The target is the small sulfur carrier subunit of molybdopterin synthase from an actinomycete, possibly just one domain of the full protein. Proteins of this family carry sulfur for molybdenum cofactor synthesis.

Target sequence: MSEADGAAKVVFFGAAADRAGVREEKVPVRPDETLGDLWETLSERHPELLPLRATLVFAVNNEYAGPEAPVRDGDEVAVLPPVSGG

The binder is a nanobody, a single antibody domain that recognizes its partner mainly through three loops, CDR1 to CDR3.

Starting nanobody: EVQLVESGGGLVRAGGSLRLSCAASLRTSDIFIGQMGWFRQDPGKEREFVAAIGWSRGSPSYPDSVKGRFTISKDNARNAVYLQMNNLKPEDTAVYYCAVLGWGRSTGDPYDYWGQGTQVTVSS

Co-folded model of the target and the binder:
């Protein structure tokens, strides 16, 4: 069991929101949480997102980010399909 | 680059079992593996998600159509994933593709890699 001591707000846009069935949710984050770790949590919660993976990009606090980017307590993570535009 | 080699397909009677295997060969450090998994495709249809396993924690994911019948597992030492398919039905007949669902480490762009596919045929 990992000790999560914070939470990030995850916001789903467009087709990602439709597939997830929610517009936003809070996700516990560890002190060393990365975006890649967070995505594994999201894909476990919402396996319906996996067929879309090739179309999704992610932003942390409005900045596009890769899998090794840190995600800290209070951060906002956006899950963006290509039709929602940048 | 990522190369995927699948095996384990074949012909089986309804109610039977098969085990698919897939080994990945990664030749670059620029790719972050999010998940490995399996998709399947009937002729003339779109590929359908079958199973995925998270590469860090090993969290499996399945659609309702196979939940309880199929089990995905991984072997990190071999860079391999396995799909145990039990209680097979004729509607499971398809070409099964192994996949790496990856990211560019610096860009975050999606990079998906696919094997050549292995045929699974379930006769009634």
């Amino acid at each position: 069991m990992s000790e999560a001591d914070g939470a990030a707000k995850v916001v789903f846009f467009g087709a990602a929101a439709d597939r997830a069935g929610v517009r936003e949710e809070k996700v516990p984050v560890r002190p060393d949480e990365t975006l890649g770790d967070l995505w594994e949590t999201l894909s476990e919660r919402h396996p319906e997102l996996l067929p879309l993976r090739a179309t999704l990009v992610f932003a942390v606090n409005n900045e596009y980010a890769g899998p090794e980017a840190p995600v800290r307590d209070g951060d906002e993570v956006a899950v963006l399909p290509p039709v929602s535009g940048g | 680059e990522v190369q995927l080699v699948e095996s384990g397909g074949g012909l089986v009677r309804a109610g039977g079992s098969l085990r698919l295997s897939c080994a990945a060969s990664l030749r670059t450090s620029d790719i972050f593996i999010g998940q490995m998994g399996w998709f399947r495709q009937d002729p003339g249809k779109e590929r359908e998600f079958v199973a995925a396993i998270g590469w860090s924690r090993g969290s499996p994911s399945y659609p309702d159509s196979v939940k309880g019948r199929f089990t995905i597992s991984k072997d990190n030492a071999r860079n391999a994933v396995y799909l145990q398919m039990n209680n097979l039905k004729p509607e499971d007949t398809a070409v099964y593709y192994c996949a790496v669902l990856g990211w560019g480490r610096s860009t975050g762009d999606p990079y998906d890699y696919w094997g050549q596919g292995t045929q699974v045929t379930v006769s009634s």

Residues are numbered sequentially along each chain as shown, not by an antibody scheme. Every structure and every verdict on binding here is computed; nothing has been measured.

The site on the target combines a helical stretch with neighboring loops and a short strand. It has a greasy side, with Leu35, Trp39, Leu50, Pro51, Phe58 and Pro67, and an acidic side, with Asp37, Glu40 and Glu44. Glu68 adds another negative charge, while Arg30 and Arg53 are positive.

In the starting model, the binder's Trp103 in CDR3 sits among Leu35, Trp39, Arg53, Phe58, Gly66 and Pro67. Its Phe32 in CDR1 covers Gly36 and Pro67, and its CDR2 runs along Glu40 and Glu44. This design is the first template; each candidate changes one or two residues of the current template and is compared with it.

The first candidate carries S56Y, in CDR2, and ranks worse, so the template stays. Ser56 uses its backbone to hydrogen-bond with the target's Glu40. With tyrosine there, the model no longer places the residue reliably. A likely reason is size: the bulky ring may not fit where a small serine sat.

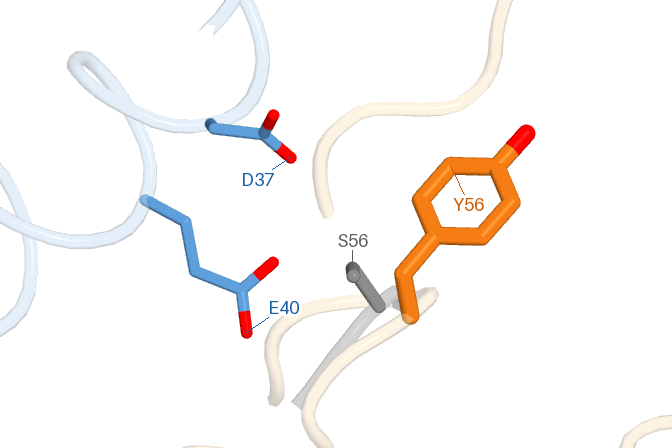
S56Y in CDR2, with the old side chain in gray, the new one in orange and the target's Asp37 and Glu40 in blue. Here and below, any dashes link polar atoms that lie close in one sampled model; the text goes by what most predictions agree on, which may be fewer bonds.

The next candidate combines two CDR3 mutations, L101M and R105H. Predicted affinity decreases, and neither is kept. Met101 now rests on the target's Arg53, but at position 105 a salt bridge to Glu68 becomes a hydrogen bond. Histidine is usually less charged than arginine, which may weaken the attraction to this acid, though the pair cannot be separated.

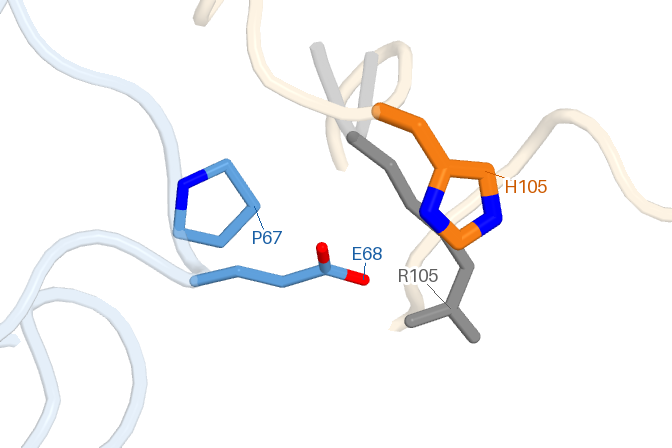
R105H in CDR3, near the target's Pro67 and Glu68.

S56L now joins P110I, a CDR3 mutation. The pair is predicted to bind worse, leaving the template unchanged. Leu56 keeps the backbone hydrogen bond to Glu40 and touches Gly36 and Asp37, while Ile110 still covers Arg53 and Ala54. Elsewhere, the binder's Arg57 trades its salt bridge with Glu44 for one with Asp37, and Trp103 loses its contact with Arg53. Those shifts may matter, but they do not show which mutation is to blame.

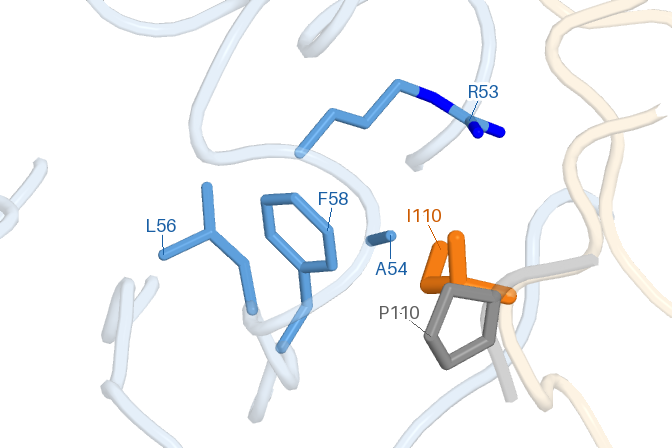
P110I in CDR3, beside the target's Arg53, Ala54, Leu56 and Phe58.

S61T, at the far end of CDR2, leaves the ranking about where it was, and the template is retained. Ser61 makes only marginal contact with the target's Ser43, Glu44, Pro47 and Leu50. Threonine adds one methyl group and settles against Pro47, a small gain in contact with no clear predicted benefit.

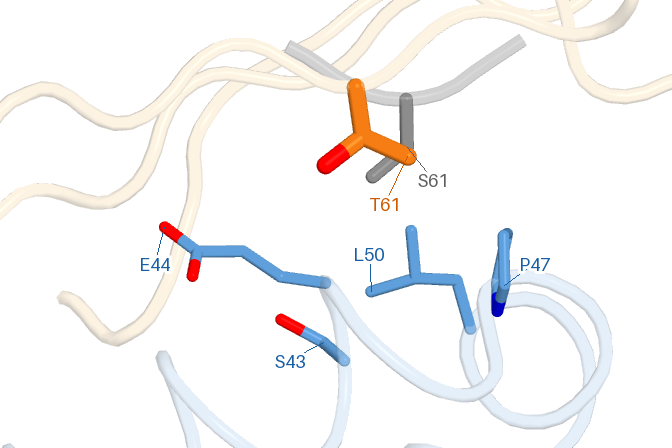
S61T in CDR2, facing the target's Ser43, Glu44, Pro47 and Leu50.

In the next candidate, F32Y in CDR1 is paired with P110D in CDR3. The predicted effect is negative, and the template does not move. Tyr32 keeps Gly36 and Pro67 and reaches Glu68 as well. Asp110 holds on to Ala54 but loses Arg53, and Arg57 gives up its salt bridge with Glu44. The losses lie away from position 32, yet the pairing leaves the culprit uncertain.

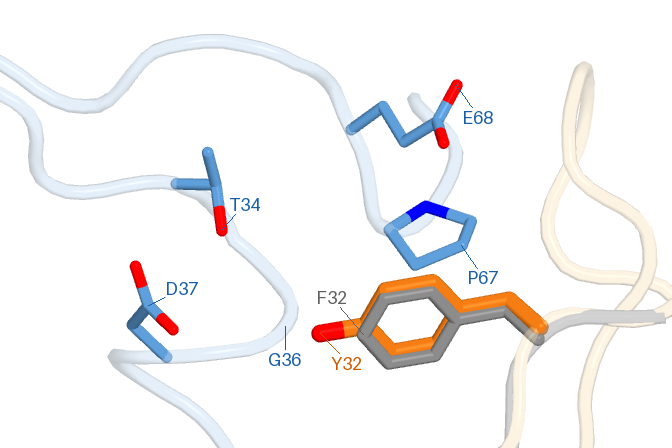
F32Y in CDR1, with the target's Thr34, Gly36, Asp37, Pro67 and Glu68.

G102T and P110Y, both in CDR3, come together and rank far worse; the template stands. Gly102 only grazes the target's Arg53, whereas Pro110 lies against Arg53 and Ala54. Neither replacement has a dependable position in the model. Adding bulk at two places in one loop may disturb how it settles, but the share of each is unknown.

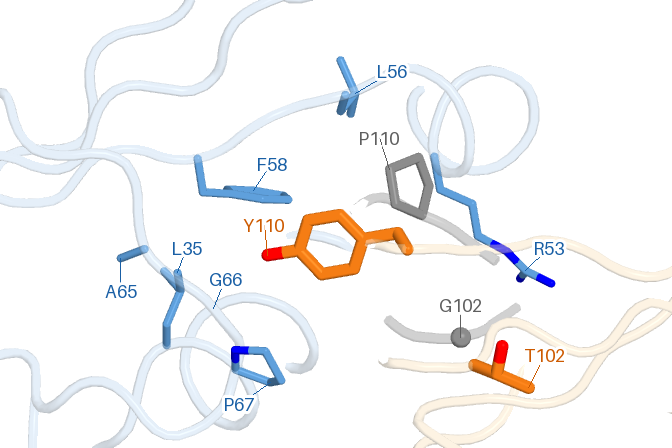
G102T and P110Y in CDR3, around the target's Leu35, Arg53, Leu56, Phe58, Ala65, Gly66 and Pro67.

D112N, near the end of CDR3, is tested alone and ranks better, so it enters the template. Asparagine is nearly the same size as aspartate but carries no charge, and it touches the target's Ala54 just as before. Arg57 even loses its salt bridge with Glu44. The listed contacts therefore do not explain the gain.

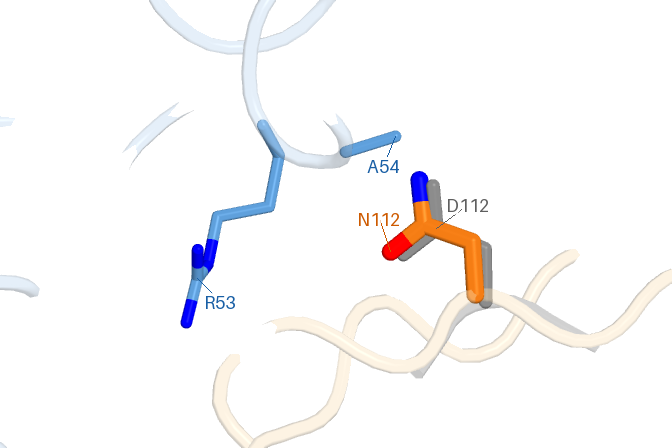
D112N in CDR3, next to the target's Arg53 and Ala54.

With Asn112 in place, S61P returns to the end of CDR2. Predicted affinity decreases sharply, and the template is untouched. The serine's light contacts with Ser43, Glu44, Pro47 and Leu50 give way to a proline whose placement is unreliable. Proline restricts the backbone, so it may strain the loop here.

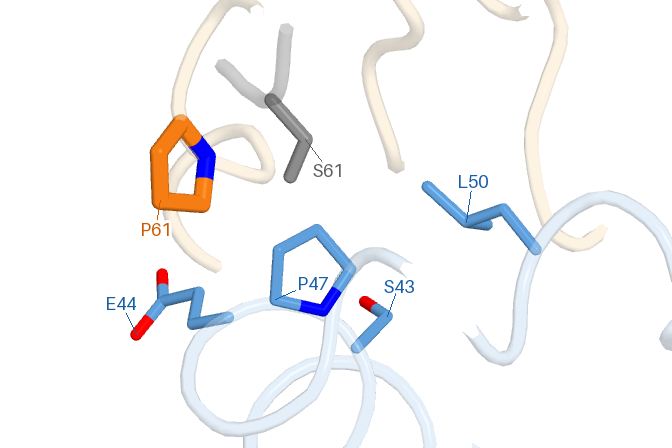
S61P in CDR2, with the target's Ser43, Glu44, Pro47 and Leu50.

Two CDR2 mutations follow, G58D and S61K, and the candidate is predicted to bind much worse; neither is carried forward. Gly58 makes a backbone hydrogen bond to the target's Glu40. Asp58 and Lys61 both lack a trustworthy position. A negative aspartate so close to Glu40 would be expected to repel it, although lysine's contribution remains open.

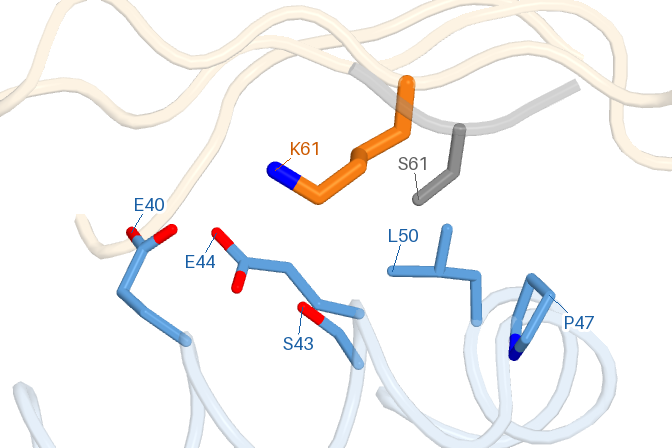
S61K in CDR2, beside the target's Glu40, Ser43, Glu44, Pro47 and Leu50.

Q35L in CDR1 is now tried with Y111F in CDR3. This candidate ranks worse, and the template holds. Gln35 hydrogen-bonds to Trp39 and Ser43 and also covers Trp39 and Leu50; Leu35 keeps only the contact with Trp39. Position 111 has no lasting contact with the target in either form. Losing polar contacts may be costly, but Gly58 also drops its hydrogen bond to Glu40, so the cause is not isolated.

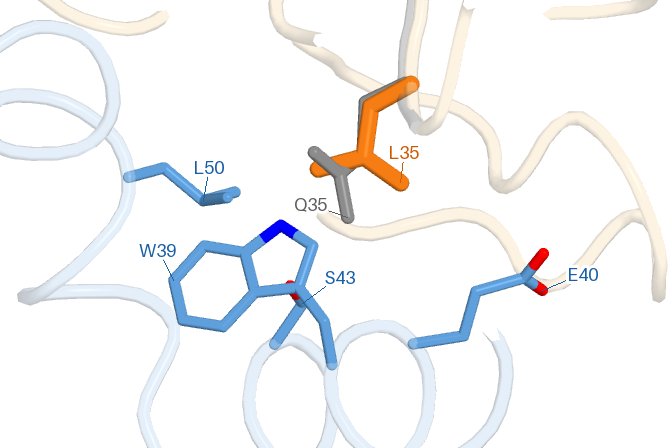
Q35L in CDR1, near the target's Trp39, Glu40, Ser43 and Leu50.

S61K now appears alone, and it too ranks far worse, so Ser61 remains in the template. This shows that lysine is predicted to be harmful without any help from G58D. Its positive charge might seem to suit nearby Glu44, yet the model finds no settled place for it. The long side chain may simply be too large for this spot, which accepted threonine.

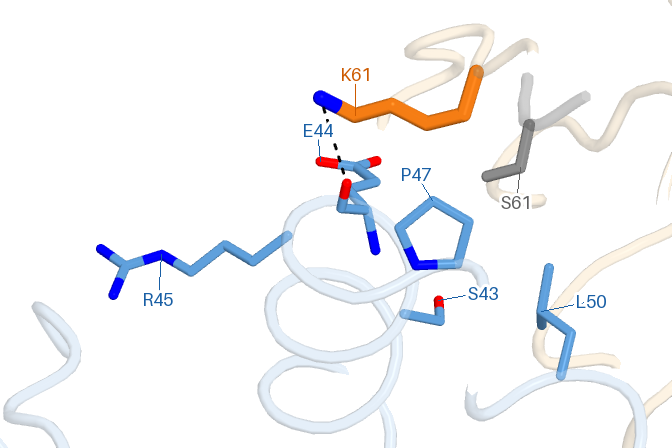
S61K in CDR2 as a single mutation, with the target's Ser43, Glu44, Arg45, Pro47 and Leu50.

The CDR3 pair R105H and P110V has a strongly negative predicted effect, and the template is kept. His105 stays in touch with Glu68 through a hydrogen bond but loses arginine's salt bridge. Val110 retains Ala54 and loses Arg53. Both changes reduce contact, and either could contribute.

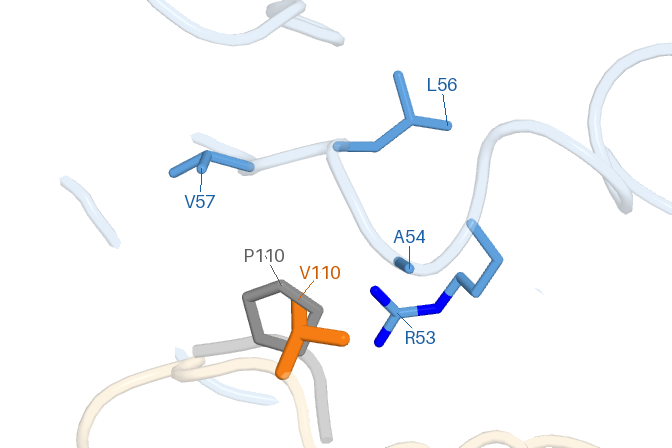
P110V in CDR3, near the target's Arg53, Ala54, Leu56 and Val57.

G104L, a single mutation in CDR3, ranks worse and is not adopted. Gly104 skims the target's Pro67, but Leu104 has no lasting contact at all. Meanwhile Trp103 loses Leu35 and Pro110 loses Arg53, even though Arg57 regains its salt bridge with Glu44. The larger side chain may push the loop away from its preferred arrangement.

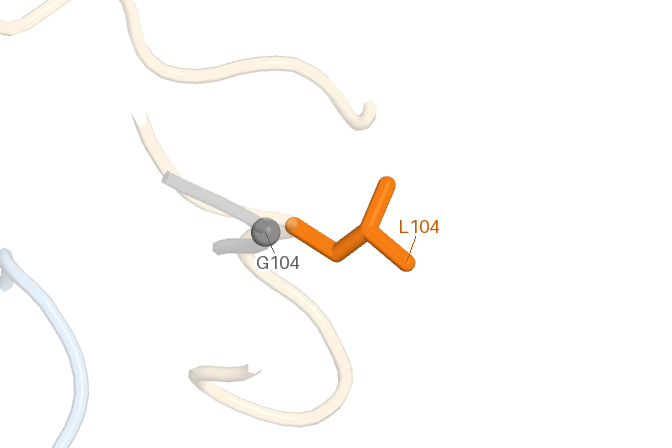
G104L in CDR3, where no target residue is close enough to be drawn.

F32L, alone in CDR1, is predicted to bind far worse, so Phe32 stays. Leucine still meets Pro67 and gains Glu68, but it loses Gly36. It is greasy like phenylalanine but has no aromatic ring, and that missing flat surface is a plausible reason for the drop.

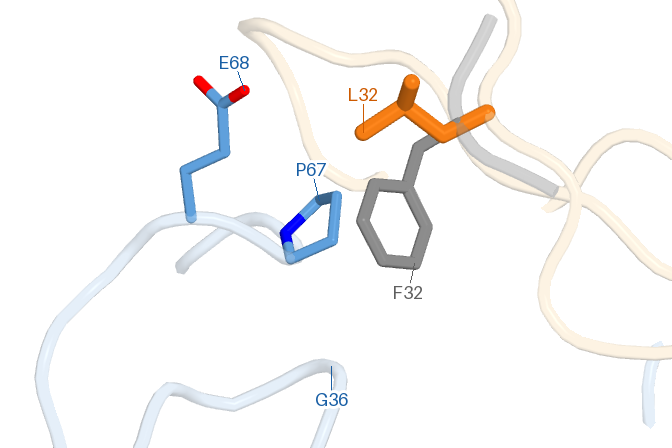
F32L in CDR1, with the target's Gly36, Pro67 and Glu68.

F32W is next, together with S59H in CDR2. The candidate ranks worse, leaving the template as it was. Trp32 preserves the contacts with Gly36 and Pro67. His59 still touches Glu44 but no longer hydrogen-bonds to it, a possible cost, though tryptophan's larger size could also play a part.

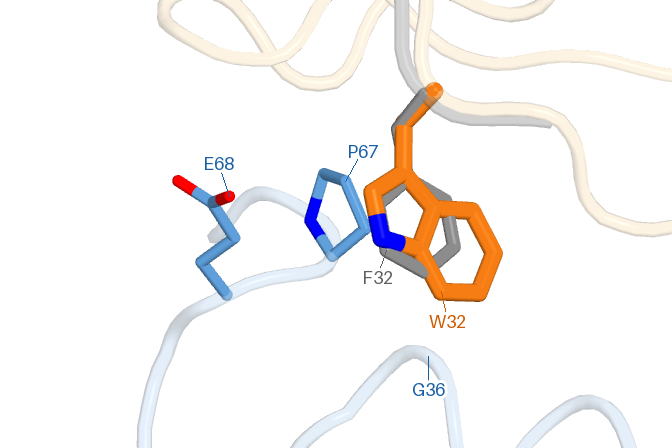
F32W in CDR1, beside the target's Gly36, Pro67 and Glu68.

F32Y comes back, this time with S59R in CDR2. The pair ranks far better, and both mutations join the template. Tyr32 touches Pro67 and Glu68. Arg59 forms a salt bridge with Glu44, hydrogen-bonds to Thr41, and adds a backbone hydrogen bond to Glu40. Arg57 also gains salt bridges with Asp32 and Asp37, while Gln35 loses its packing against Trp39 and Leu50. Positive charge facing an acidic surface is a reasonable explanation, but tyrosine's share is not isolated.

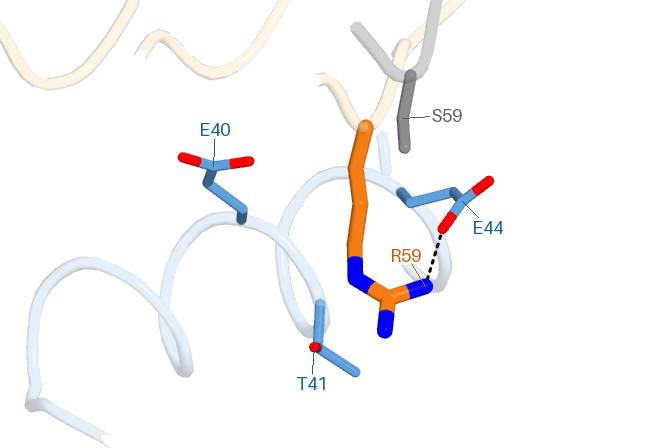
S59R in CDR2, reaching the target's Glu40, Thr41 and Glu44.

On this new background, Q35L is paired with W55M in CDR2. Predicted affinity increases, and both changes are carried forward. Leu35 gives up the hydrogen bonds to Trp39 and Ser43 and keeps only slight contacts, while Met55 preserves the backbone hydrogen bond to Glu40. The binder's Phe49 additionally reaches Pro47. These contacts do not clearly account for the improvement, nor do they say which mutation drives it.

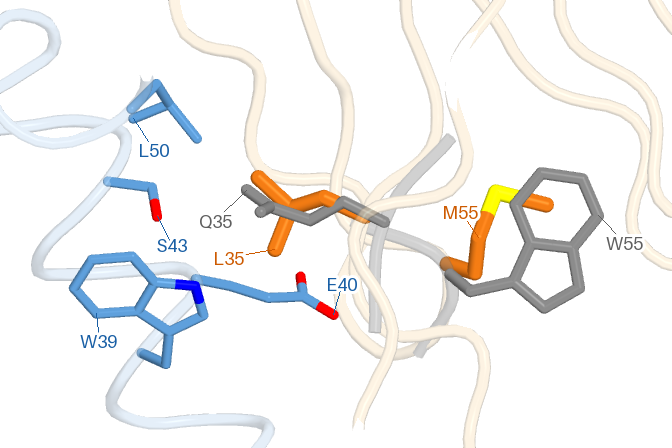
Q35L in CDR1 and W55M in CDR2, around the target's Trp39, Glu40, Ser43 and Leu50.

G58Y, in CDR2, ranks far worse, and the template keeps its glycine. Tyr58 still makes the backbone hydrogen bond to Glu40, so that bond alone cannot secure the predicted affinity. Trp103 loses its contact with Gly36. A large ring may crowd a place where glycine has no side chain.

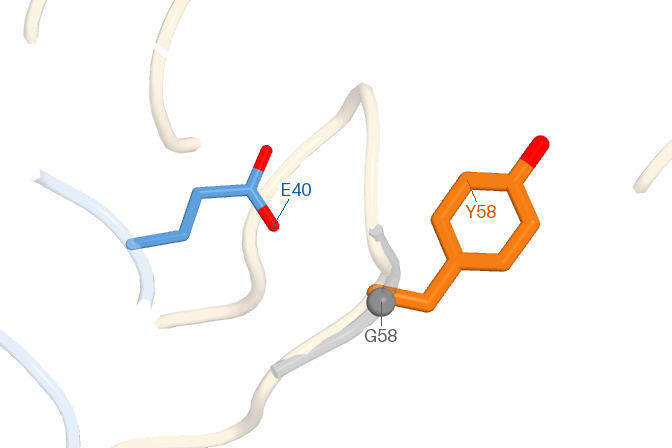
G58Y in CDR2, next to the target's Glu40.

The best design overall is therefore the template with D112N, F32Y, S59R, Q35L and W55M, which is predicted to bind far better than the starting nanobody.

Final nanobody: EVQLVESGGGLVRAGGSLRLSCAASLRTSDIYIGLMGWFRQDPGKEREFVAAIGMSRGRPSYPDSVKGRFTISKDNARNAVYLQMNNLKPEDTAVYYCAVLGWGRSTGDPYNYWGQGTQVTVSS

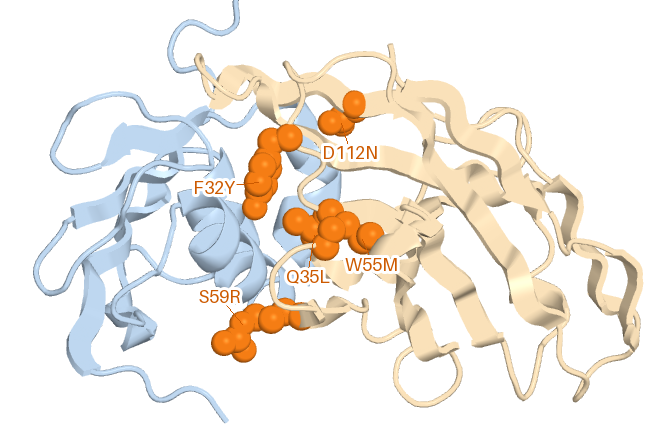
The whole final complex, with the target in pale blue, the binder in pale orange and the side chains that differ from the start as orange spheres.

What the predictions favor is a binder that meets both faces of this site. On the acidic side, arginines at 57 and 59 suit Asp37, Glu40 and Glu44, and Arg105 pairs with Glu68; histidine at 105 appears only in weaker pairs. On the greasy side, Trp103 spans Leu35, Trp39, Phe58 and Pro67, although it was never mutated. Position 32 seems to want an aromatic ring: leucine alone does badly, while tyrosine belongs to one losing pair and one strongly winning pair.

Small residues are the safer choice in much of CDR2. Gly58 and Ser56 outrank the larger replacements tried, though some came in pairs, and position 61 accepts serine or threonine but not proline or lysine. In CDR3, Gly104 is best left alone, and every candidate that replaces Pro110 does worse, always alongside another mutation. Asn112 is favored over aspartate for reasons the contacts do not reveal. Leucine at 35 depends on its company or background, so it is a choice to test again rather than a rule.